# Antibody Fv replacements against a YdhG-like domain-containing protein

The starting design is an antibody Fv, a heavy chain (HC) paired with a light chain (LC), and it has no well-defined position on its target, a YdhG-like domain-containing protein from Actinomycetes. All structures and binding effects here are model predictions, and experiments might show otherwise.

Target sequence: MAHGRKSTGNEGFSDAERAAMKARAEELRAEGRTTKGATKAAADLEKLLEAIAAMPDDERVIAERIHLIVSETAPQLQGKTWYGMPAWALDGKVVCFFQAAGKFESRYNTFGFQDPATLDDGSMSPTSWAVTAIGASEEQVIRELVTKAVAGI

Starting Fv: VH: EVQLVQSGAEVKKPGDSLKISCKGSGYDVTYYLLGWVRQKPGKGLEWMGIILPQDSLARYSPSSLGQVSISVDKSISTAYLQWSSLKASDTAMYYCARVGDDDDDDGADFGFQYWGQGTLVTVSS VL: QSVLTQPPSVSAAPGQKVTISCSGSNSNNEDLIFSWYQQLPETAPKLLIYENNKRVSGIPDRFSGSKSGTSATLGITGLQTGDEADYYCGTEYSSSIVLVFGTGTKVTVL

Computed backbone of the complex, before any changes:
Amino acid sequence: MAHGRKSTGNEGFSDAERAAMKARAEELRAEGRTTKGATKAAADLEKLLEAIAAMPDDERVIAERIHLIVSETAPQLQGKTWYGMPAWALDGKVVCFFQAAGKFESRYNTFGFQDPATLDDGSMSPTSWAVTAIGASEEQVIRELVTKAVAGI
Amino acid sequence: EVQLVQSGAEVKKPGDSLKISCKGSGYDVTYYLLGWVRQKPGKGLEWMGIILPQDSLARYSPSSLGQVSISVDKSISTAYLQWSSLKASDTAMYYCARVGDDDDDDGADFGFQYWGQGTLVTVSS
Amino acid sequence: QSVLTQPPSVSAAPGQKVTISCSGSNSNNEDLIFSWYQQLPETAPKLLIYENNKRVSGIPDRFSGSKSGTSATLGITGLQTGDEADYYCGTEYSSSIVLVFGTGTKVTVL
């Protein structure tokens, strides 16, 4: 999302949106054509790794670290792409995802959660976080979030 | 085989509402982008918008934004183009069209490969 | 500015060759990918060429496409009376759909 850039109310259809919609349609078709089980899981993971590898170095390092944390913390989640973004899903339902700032023209990278994640706490709870760097404290927060997100699944 | 079958011709007056349809068969409608293209009398093709049916995510050309609504009913594999208040300048042939895909691993994408037969909308006093 | 300009018409005798140009407006986007459509009289458009130079299955090889920068060309060799139609170019970005059609070219077979 391009902050501060005026294409007010009538930019129509941005390049990032077009790419994301096309990527999603391709993902859906691939899901319908891929054999099930371990072969599908391996193919999906390869697509996730390709998406991470295509990122600029500063974003790629963050995405790689999140992938490691999610894989270690919640090995039941399967890596895939979702709208061309790295995502981690259970039974095909996206639990969390990483939105790179550059590709989506946003001010910061986002680590976010979808409906299956059990992050509910009272009548209002956060579902996405801006990530500009990952040190020890950020890593611990991400591990705690992922643990909580999959606890009720 | 992929087919797109559109609703029949319409004769309307300025200010009328209208909803025209495009029913897909021979494929799973949820997996493919579907677009709407208009052609005013004696004029060329003009892209109006596109929808990803699985997520009901629609996007519009600048000239169509706020003028028309694109939607889909996945349960009957049918897309819609809808006006709340027609203008005489909406007189045109309207086509639905599905984006193609390449089944080869090289991942080549098509433009609009499959087209409906068209719906002629005439708006006059 | 996404304006794709085509000549209004071209014509040639049967068996000859025609070319149709498609020129983008002043744009810094070199990632344009061109497609070509044929619209026979009173019919829906038909996709001929995608990704600049790839023919849709079943399209004769006498139809060819090429790209140079922000411009594209459709070539039709061995012109036949059944080729008399309107032809439109369209653009897409490397990972998106057709967003702009050209102004259209009427091909007349003399």
């Amino acid at each position: 999302m391009a902050h501060g850039r005026k294409s007010t109310g009538n930019e129509g259809f941005s390049d990032a949106e077009r790419a994301a919609m096309k990527a999603r349609a391709e993902e859906l078709r691939a899901e319908g054509r891929t054999t099930k089980g371990a072969t599908k899981a391996a193919a999906d993971l390869e697509k996730l790794l390709e998406a991470i590898a295509a990122m600029p170095d500063d974003e790629r390092v963050i995405a790689e670290r999140i992938h490691l944390i999610v894989s270690e913390t919640a090995p039941q989640l399967q890596g895939k792409t979702w709208y061309g973004m790295p995502a981690w899903a259970l039974d095909g339902k996206v639990v969390c995802f990483f939105q790179a700032a550059g590709k989506f023209e946003s001010r910061y990278n986002t680590f976010g959660f979808q409906d299956p994640a059990t992050l509910d706490d009272g009548s209002m709870s956060p579902t996405s976080w801006a990530v500009t760097a990952i040190g020890a404290s950020e890593e611990q927060v991400i591990r705690e979030l992922v643990t909580k997100a999959v606890a009720g699944i | 085989e992929v087919q797109l079958v559109q609703s029949g011709a319409e004769v309307k007056k300025p200010g009328d509402s209208l909803k025209i349809s495009c029913k897909g068969s021979g494929y799973d409608v949820t997996y493919y982008l579907l677009g709407w293209v208009r052609q005013k009398p004696g004029k060329g093709l003009e892209w109006m918008g596109i929808i990803l049916p699985q997520d009901s995510l629609a996007r519009y050309s600048p000239s169509s934004l706020g003028q028309v609504s694109i939607s889909v009913d996945k349960s009957i594999s049918t897309a819609y183009l809808q006006w709340s208040s027609l203008k005489a300048s909406d007189t045109a042939m309207y086509y639905c069209a599905r984006v193609g895909d390449d089944d080869d691993d090289d991942g080549a994408d098509f433009g609009f490969q499959y087209w409906g037969q068209g719906t002629l909308v005439t708006v006059s006093s | 500015q996404s304006v794709l300009t085509q000549p209004p018409s071209v014509s040639a005798a049967p068996g000859q060759k025609v070319t149709i140009s498609c020129s983008g407006s002043n744009s810094n986007n070199e990632d344009l990918i061109f497609s070509w459509y044929q619209q026979l009289p009173e019919t829906a458009p038909k996709l001929l060429i995608y990704e600049n130079n790839k023919r849709v299955s079943g399209i004769p090889d006498r139809f060819s496409g090429s790209k140079s920068g922000t411009s594209a060309t459709l070539g039709i060799t061995g012109l036949q009376t059944g080729d008399e139609a309107d032809y439109y170019c369209g653009t897409e970005y490397s990972s998106s759909i057709v967003l702009v059609f050209g102004t259209g070219t009427k091909v007349t077979v003399l």

Numbering runs sequentially along each chain. Each mutant is compared with the parent, the best design up to that point.

## HC Y32R + HC D103E + LC Y93F

With HC Y32R + HC D103E + LC Y93F, binding is predicted to weaken. The replacements lie in CDR-H1, CDR-H3 and CDR-L3. Neither parent nor mutant docks convincingly, so contacts cannot explain the loss, and the starting design stays.

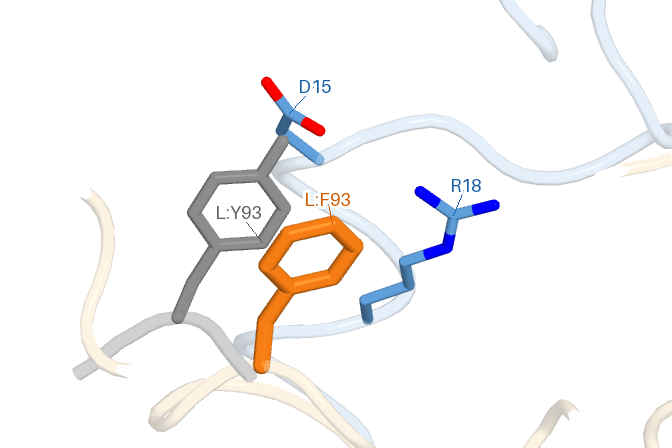
LC Y93F near target D15 and R18, with the old side chain gray, the new one orange and target residues blue. Each close-up shows one of several predicted models, with close polar atoms joined by dashes; the text goes by what most predictions agree on, which may be fewer bonds.

## HC I51N

Taken alone, the HC I51N mutant is expected to bind less tightly than the parent. A hydrophobic CDR-H2 residue becomes polar, but there is still no reliable pose to interpret. I51 is kept.

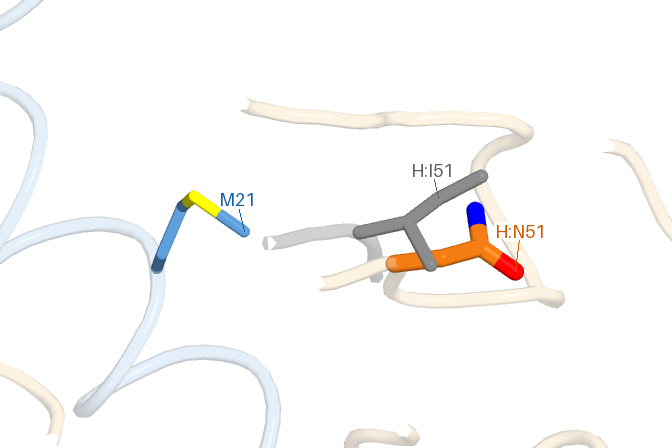
HC I51N beside target M21.

## LC S96D

Swapped into the parent, LC S96D boosts predicted binding. The Fv now takes a defined position, with this CDR-L3 aspartate hydrogen bonding to N10 in a target loop. A carboxylate is a good acceptor and reaches farther than a serine hydroxyl, which may help anchor the complex. This mutant becomes the parent.

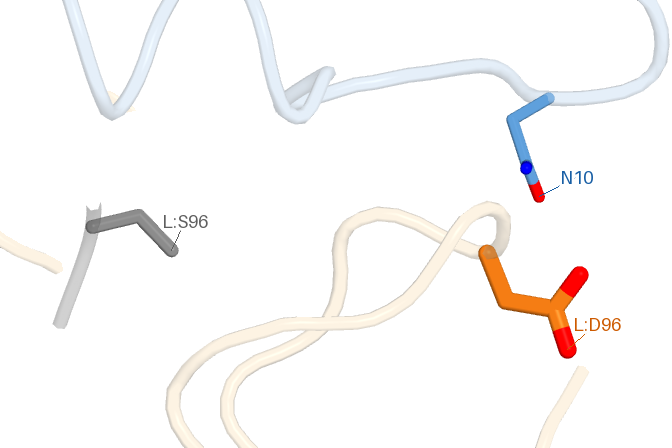
LC S96D and target N10, with the old binder overlaid on the new pose.

## HC Y31G + HC L57H + HC D101E

With HC Y31G + HC L57H + HC D101E installed, the Fv is predicted to be a superior binder. In CDR-H1, glycine gives up the tyrosine's packing against target L28, R29 and G32 but keeps the backbone hydrogen bond to R29. In CDR-H2, histidine lies against target M21 and Y83, as leucine did. In CDR-H3, glutamate only grazes target R29, like the aspartate before it.

Nearby, HC L52 trades contact with target Y83 for L28. No single replacement can be credited, and all three are carried forward.

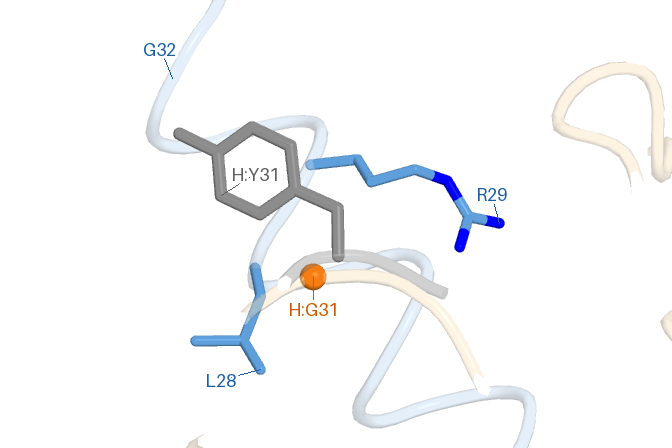
HC Y31G with target L28, R29 and G32.

## HC G31N

The HC G31N mutant, modelled with the target, appears to be a weaker binder. Glycine's backbone hydrogen bonds to target R29, whereas the mutant has no dependable pose. Bulk alone is an unlikely cause, since tyrosine made the same bond. Asparagine may favor a different loop shape, and G31 stays.

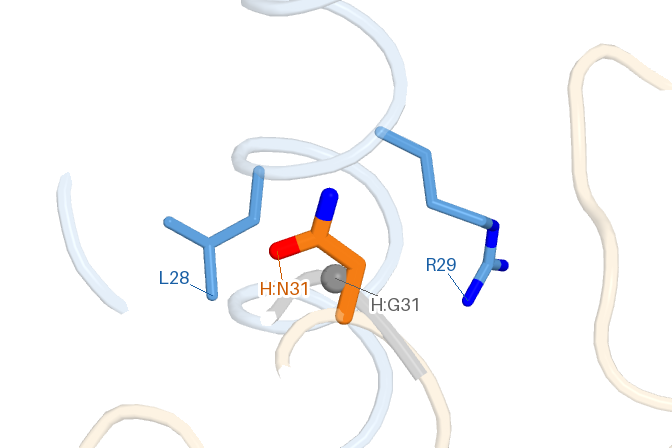
HC G31N near target L28 and R29.

## HC Y32Q + LC Y93L + LC S94A

With HC Y32Q + LC Y93L + LC S94A in place, the target is predicted to be engaged far worse than by the parent. Before the change, HC Y32 rests against target R29, the LC Y93 backbone hydrogen bonds to target R18, and LC S94 brushes target D15. Afterward, the pose is unresolved.

An aromatic ring suits the flat, charged end of arginine, so losing HC Y32 is a plausible cause, although it is not isolated. The set is dropped.

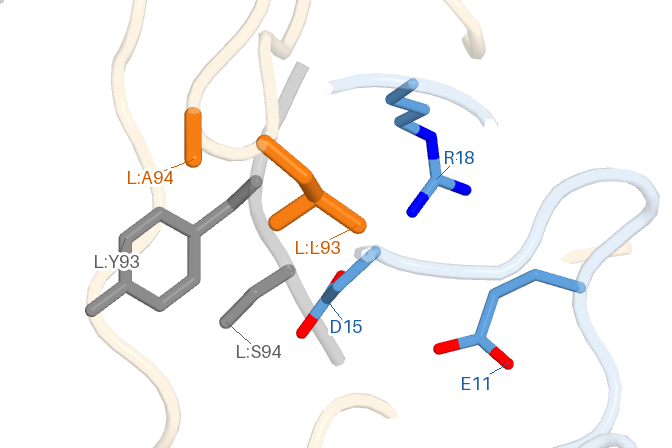
LC Y93L + LC S94A near target E11, D15 and R18.

## HC L52D

With HC L52D, predicted binding weakens sharply. This CDR-H2 leucine sits against R24, A25 and L28 on the target helix, and the aspartate mutant has no settled pose. Despite the nearby arginine, the patch offers largely nonpolar surface, where burying a carboxylate would be costly. The parent is unchanged.

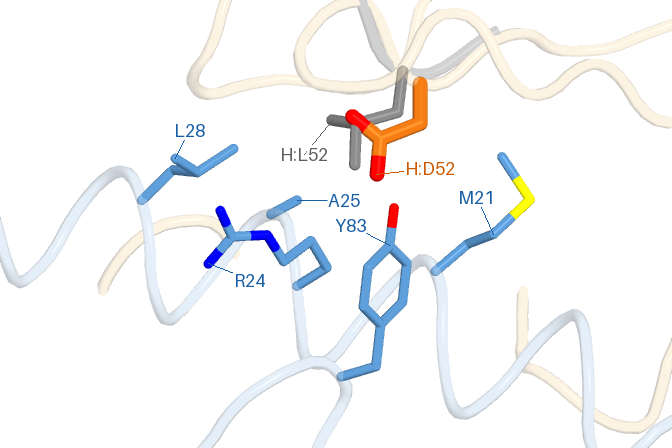
HC L52D overlaid on the earlier pose, with target M21, R24, A25, L28 and Y83.

## HC L52A

Taken alone, the HC L52A mutant is expected to bind far less tightly than the parent. It too fails to dock clearly, though it adds no charge. A methyl group probably cannot span target R24, A25 and L28. Together, the aspartate and alanine results suggest that this position needs hydrophobic bulk, and L52 stays.

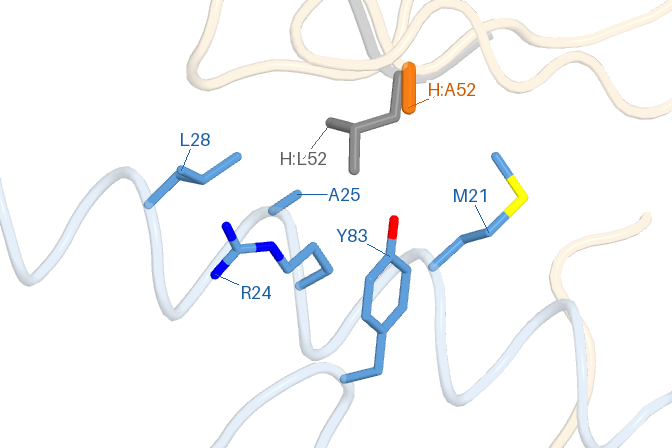
HC L52A overlaid on the earlier pose, with target M21, R24, A25, L28 and Y83.

## HC G107A

Swapped into the parent, HC G107A leaves predicted binding about the same. Either residue at this CDR-H3 position only skims target E26, so the methyl group seems to have room but little to do. HC L52 regains contact with target Y83 without clear benefit, and glycine is retained.

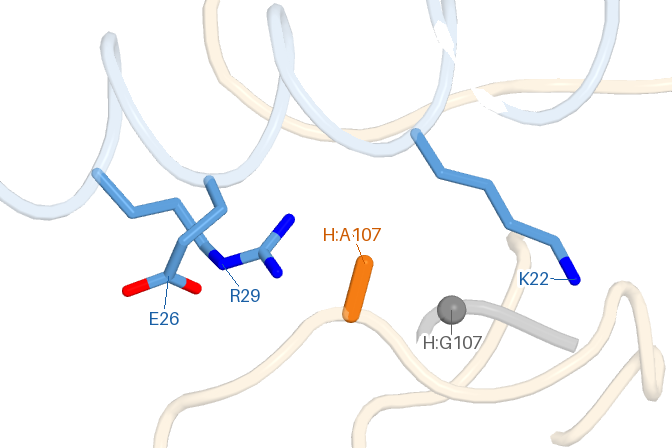
HC G107A with target K22, E26 and R29, the old binder overlaid on the new pose.

## LC S94G

With LC S94G installed, the Fv is predicted to be a better binder. Serine has only a glancing contact with target D15, and glycine has no persistent contact, so the interface does not explain the gain. Extra backbone freedom may let CDR-L3 settle more comfortably. This mutant becomes the parent.

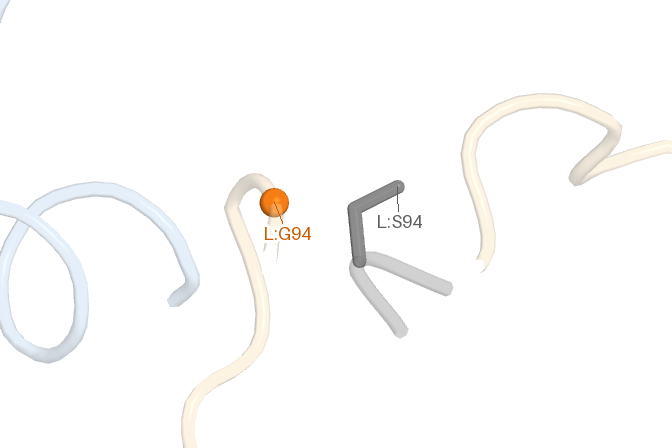
LC S94G, with the old binder overlaid on the new pose and no target residue close enough to draw.

## HC Q54E

Modelled in complex, the HC Q54E mutant seems to bind more weakly. Glutamate still touches target L28, as glutamine did, but its CDR-H2 neighbors lose ground: the salt bridge from HC D55 to target R24 and the hydrogen bond from HC H57 to target Y83 both disappear. A second negative charge beside D55, facing a leucine, may unsettle the loop. Q54 is kept.

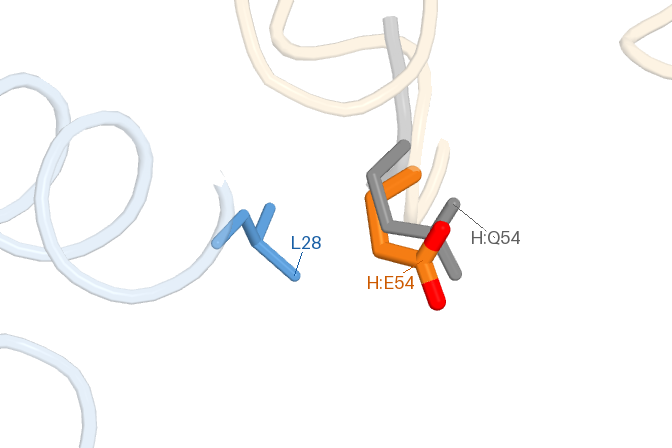
HC Q54E against target L28.

## LC E92Y

With LC E92Y in place, predicted engagement of the target is far worse. The CDR-L3 glutamate has no lasting target contact, and tyrosine only just reaches target R18. The pose shifts, breaking the salt bridge between HC D109 and target R29. HC P62 now meets target E11, but LC D96 also comes close to that like charge.

The bulky ring may force a less favorable orientation, or the lost acid may have complemented R18 from a distance. E92 stays.

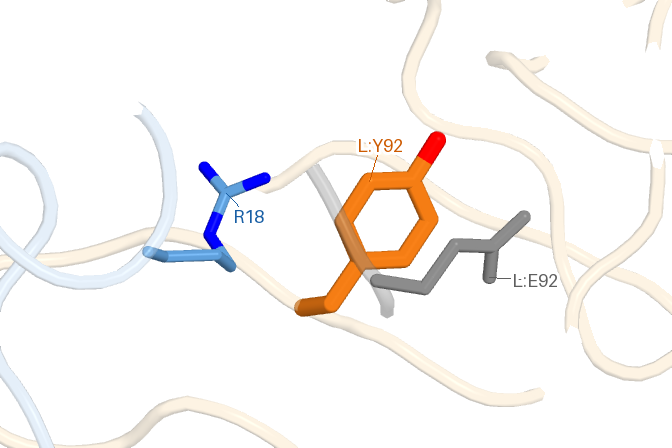
LC E92Y and target R18, with the old binder overlaid on the new pose.

## HC E101Q

With HC E101Q, predicted binding holds roughly steady. In the current parent, glutamate forms salt bridges with target R29 and R33, while neutral glutamine makes only a faint contact with R29. These bridges apparently add little, perhaps because water competes for the charged groups. With no gain, E101 remains.

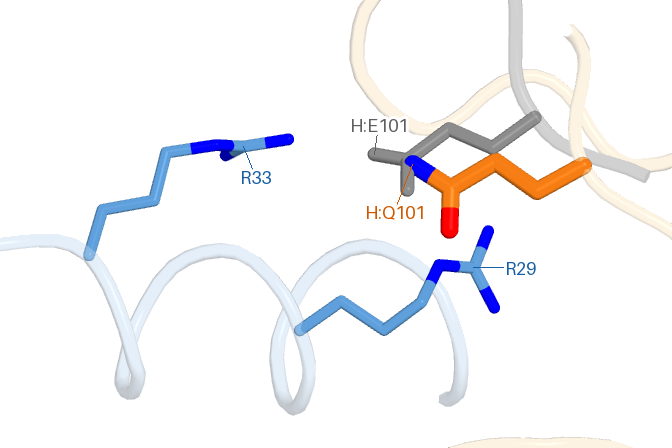
HC E101Q with target R29 and R33.

## LC I97D

Taken alone, the LC I97D mutant is expected to bind less tightly than the parent. The CDR-L3 isoleucine leans on target K22, whereas aspartate holds no target contact despite its complementary charge. Nonpolar contact with the lysine's hydrocarbon stem may be what matters here. A new hydrogen bond from HC R59 to the target G12 backbone does not compensate, and I97 is kept.

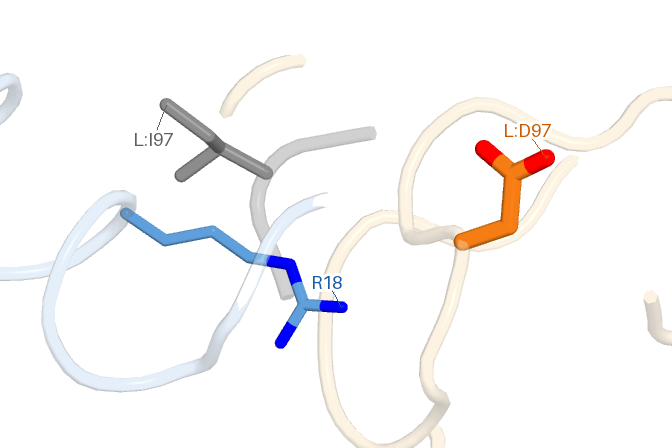
LC I97D near target R18, with the old binder overlaid on the new pose.

## HC Y32P + HC D109Y + LC I97T

Swapped into the parent, HC Y32P + HC D109Y + LC I97T severely impairs predicted binding. In the parent, HC Y32 lies against target R29, HC D109 touches target K22 and forms a salt bridge with R29, and LC I97 also contacts K22. The mutant cannot be placed reliably.

Removing an aromatic ring, an acid and a hydrophobic partner from these basic residues could each do harm, and proline also constrains the backbone. The effects cannot be separated, and the set is discarded.

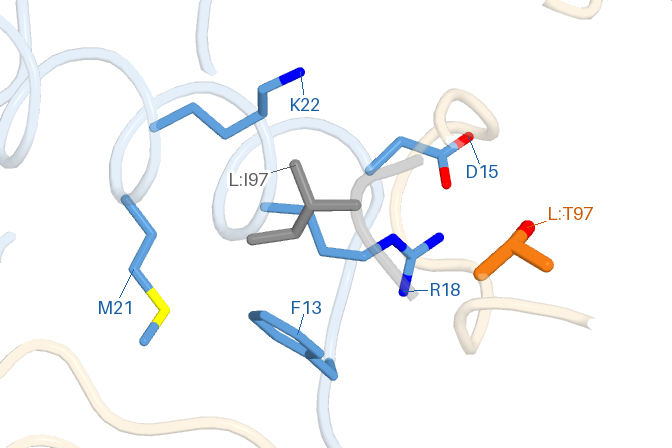
LC I97T overlaid on the earlier pose, with target F13, D15, R18, M21 and K22.

## HC G111F + LC L32R + LC V98A

With HC G111F + LC L32R + LC V98A installed, the Fv is predicted to be a stronger binder. HC position 111 in CDR-H3 and LC position 32 in CDR-L1 make no consistent target contact before or after. In CDR-L3, A98 meets target F13, which valine did not.

The pose shifts. HC D102 gains a salt bridge to target K22, and HC A108 touches target D15 and makes a backbone hydrogen bond to R18, while HC D109 loses its bridge to R29. The benefit may come from reseating CDR-H3, but no replacement is isolated. All three are kept.

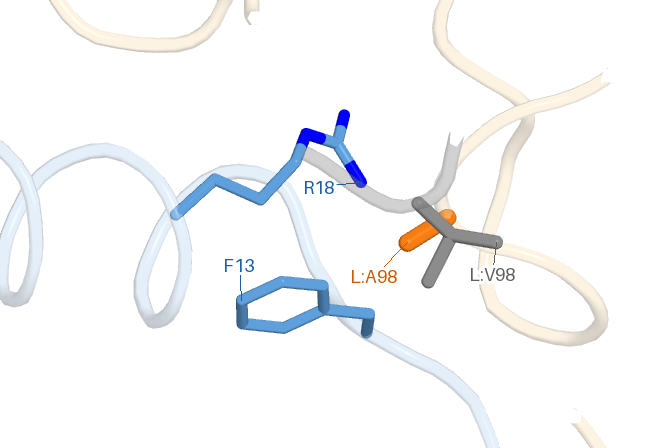
LC V98A with target F13 and R18, the old binder overlaid on the new pose.

## The resulting design

The best design overall carries HC Y31G + L57H + D101E + G111F and LC L32R + S94G + S96D + V98A. It is predicted to bind far better than the start, with moderate confidence in the interface.

Final Fv: VH: EVQLVQSGAEVKKPGDSLKISCKGSGYDVTGYLLGWVRQKPGKGLEWMGIILPQDSHARYSPSSLGQVSISVDKSISTAYLQWSSLKASDTAMYYCARVGEDDDDDGADFFFQYWGQGTLVTVSS VL: QSVLTQPPSVSAAPGQKVTISCSGSNSNNEDRIFSWYQQLPETAPKLLIYENNKRVSGIPDRFSGSKSGTSATLGITGLQTGDEADYYCGTEYGSDIALVFGTGTKVTVL

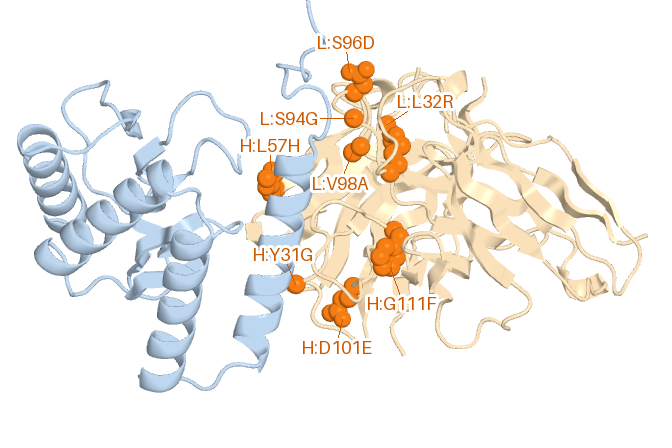
The final complex, with the target pale blue, the binder pale orange and side chains changed from the start as orange spheres.

## What the target wants

The predictions favor an HC-led interface along the target's helical stretch from D15 to R29, extending to loop residues F13 and Y83. The clearest requirement is a sizable hydrophobic side chain at HC 52, against target R24, A25 and L28. Beside it, they favor neutral HC Q54, acidic HC D55 facing target R24, and HC H57 at target M21 and Y83. Target F13 is surrounded by HC W47, I50, R59 and F110 and LC A98, though their individual contributions are untested.

At target R29, the predictions favor glycine at HC 31 and, less certainly, tyrosine at HC 32, while charge at HC 101 seems optional. Target K22 pairs with acidic HC D102 and D109. In CDR-L3, the preferred residues are glutamate at 92, glycine at 94, aspartate at 96 and a hydrophobe at 97, although the last three make no persistent contact in the final pose.

The models argue against shrinking HC 52, placing asparagine at HC 31 or tyrosine at LC 92, and adding acids at HC 52, HC 54 or LC 97. This face of the target is rich in arginine and lysine, but an added negative charge is predicted to hurt where it replaces a side chain that makes nonpolar contact.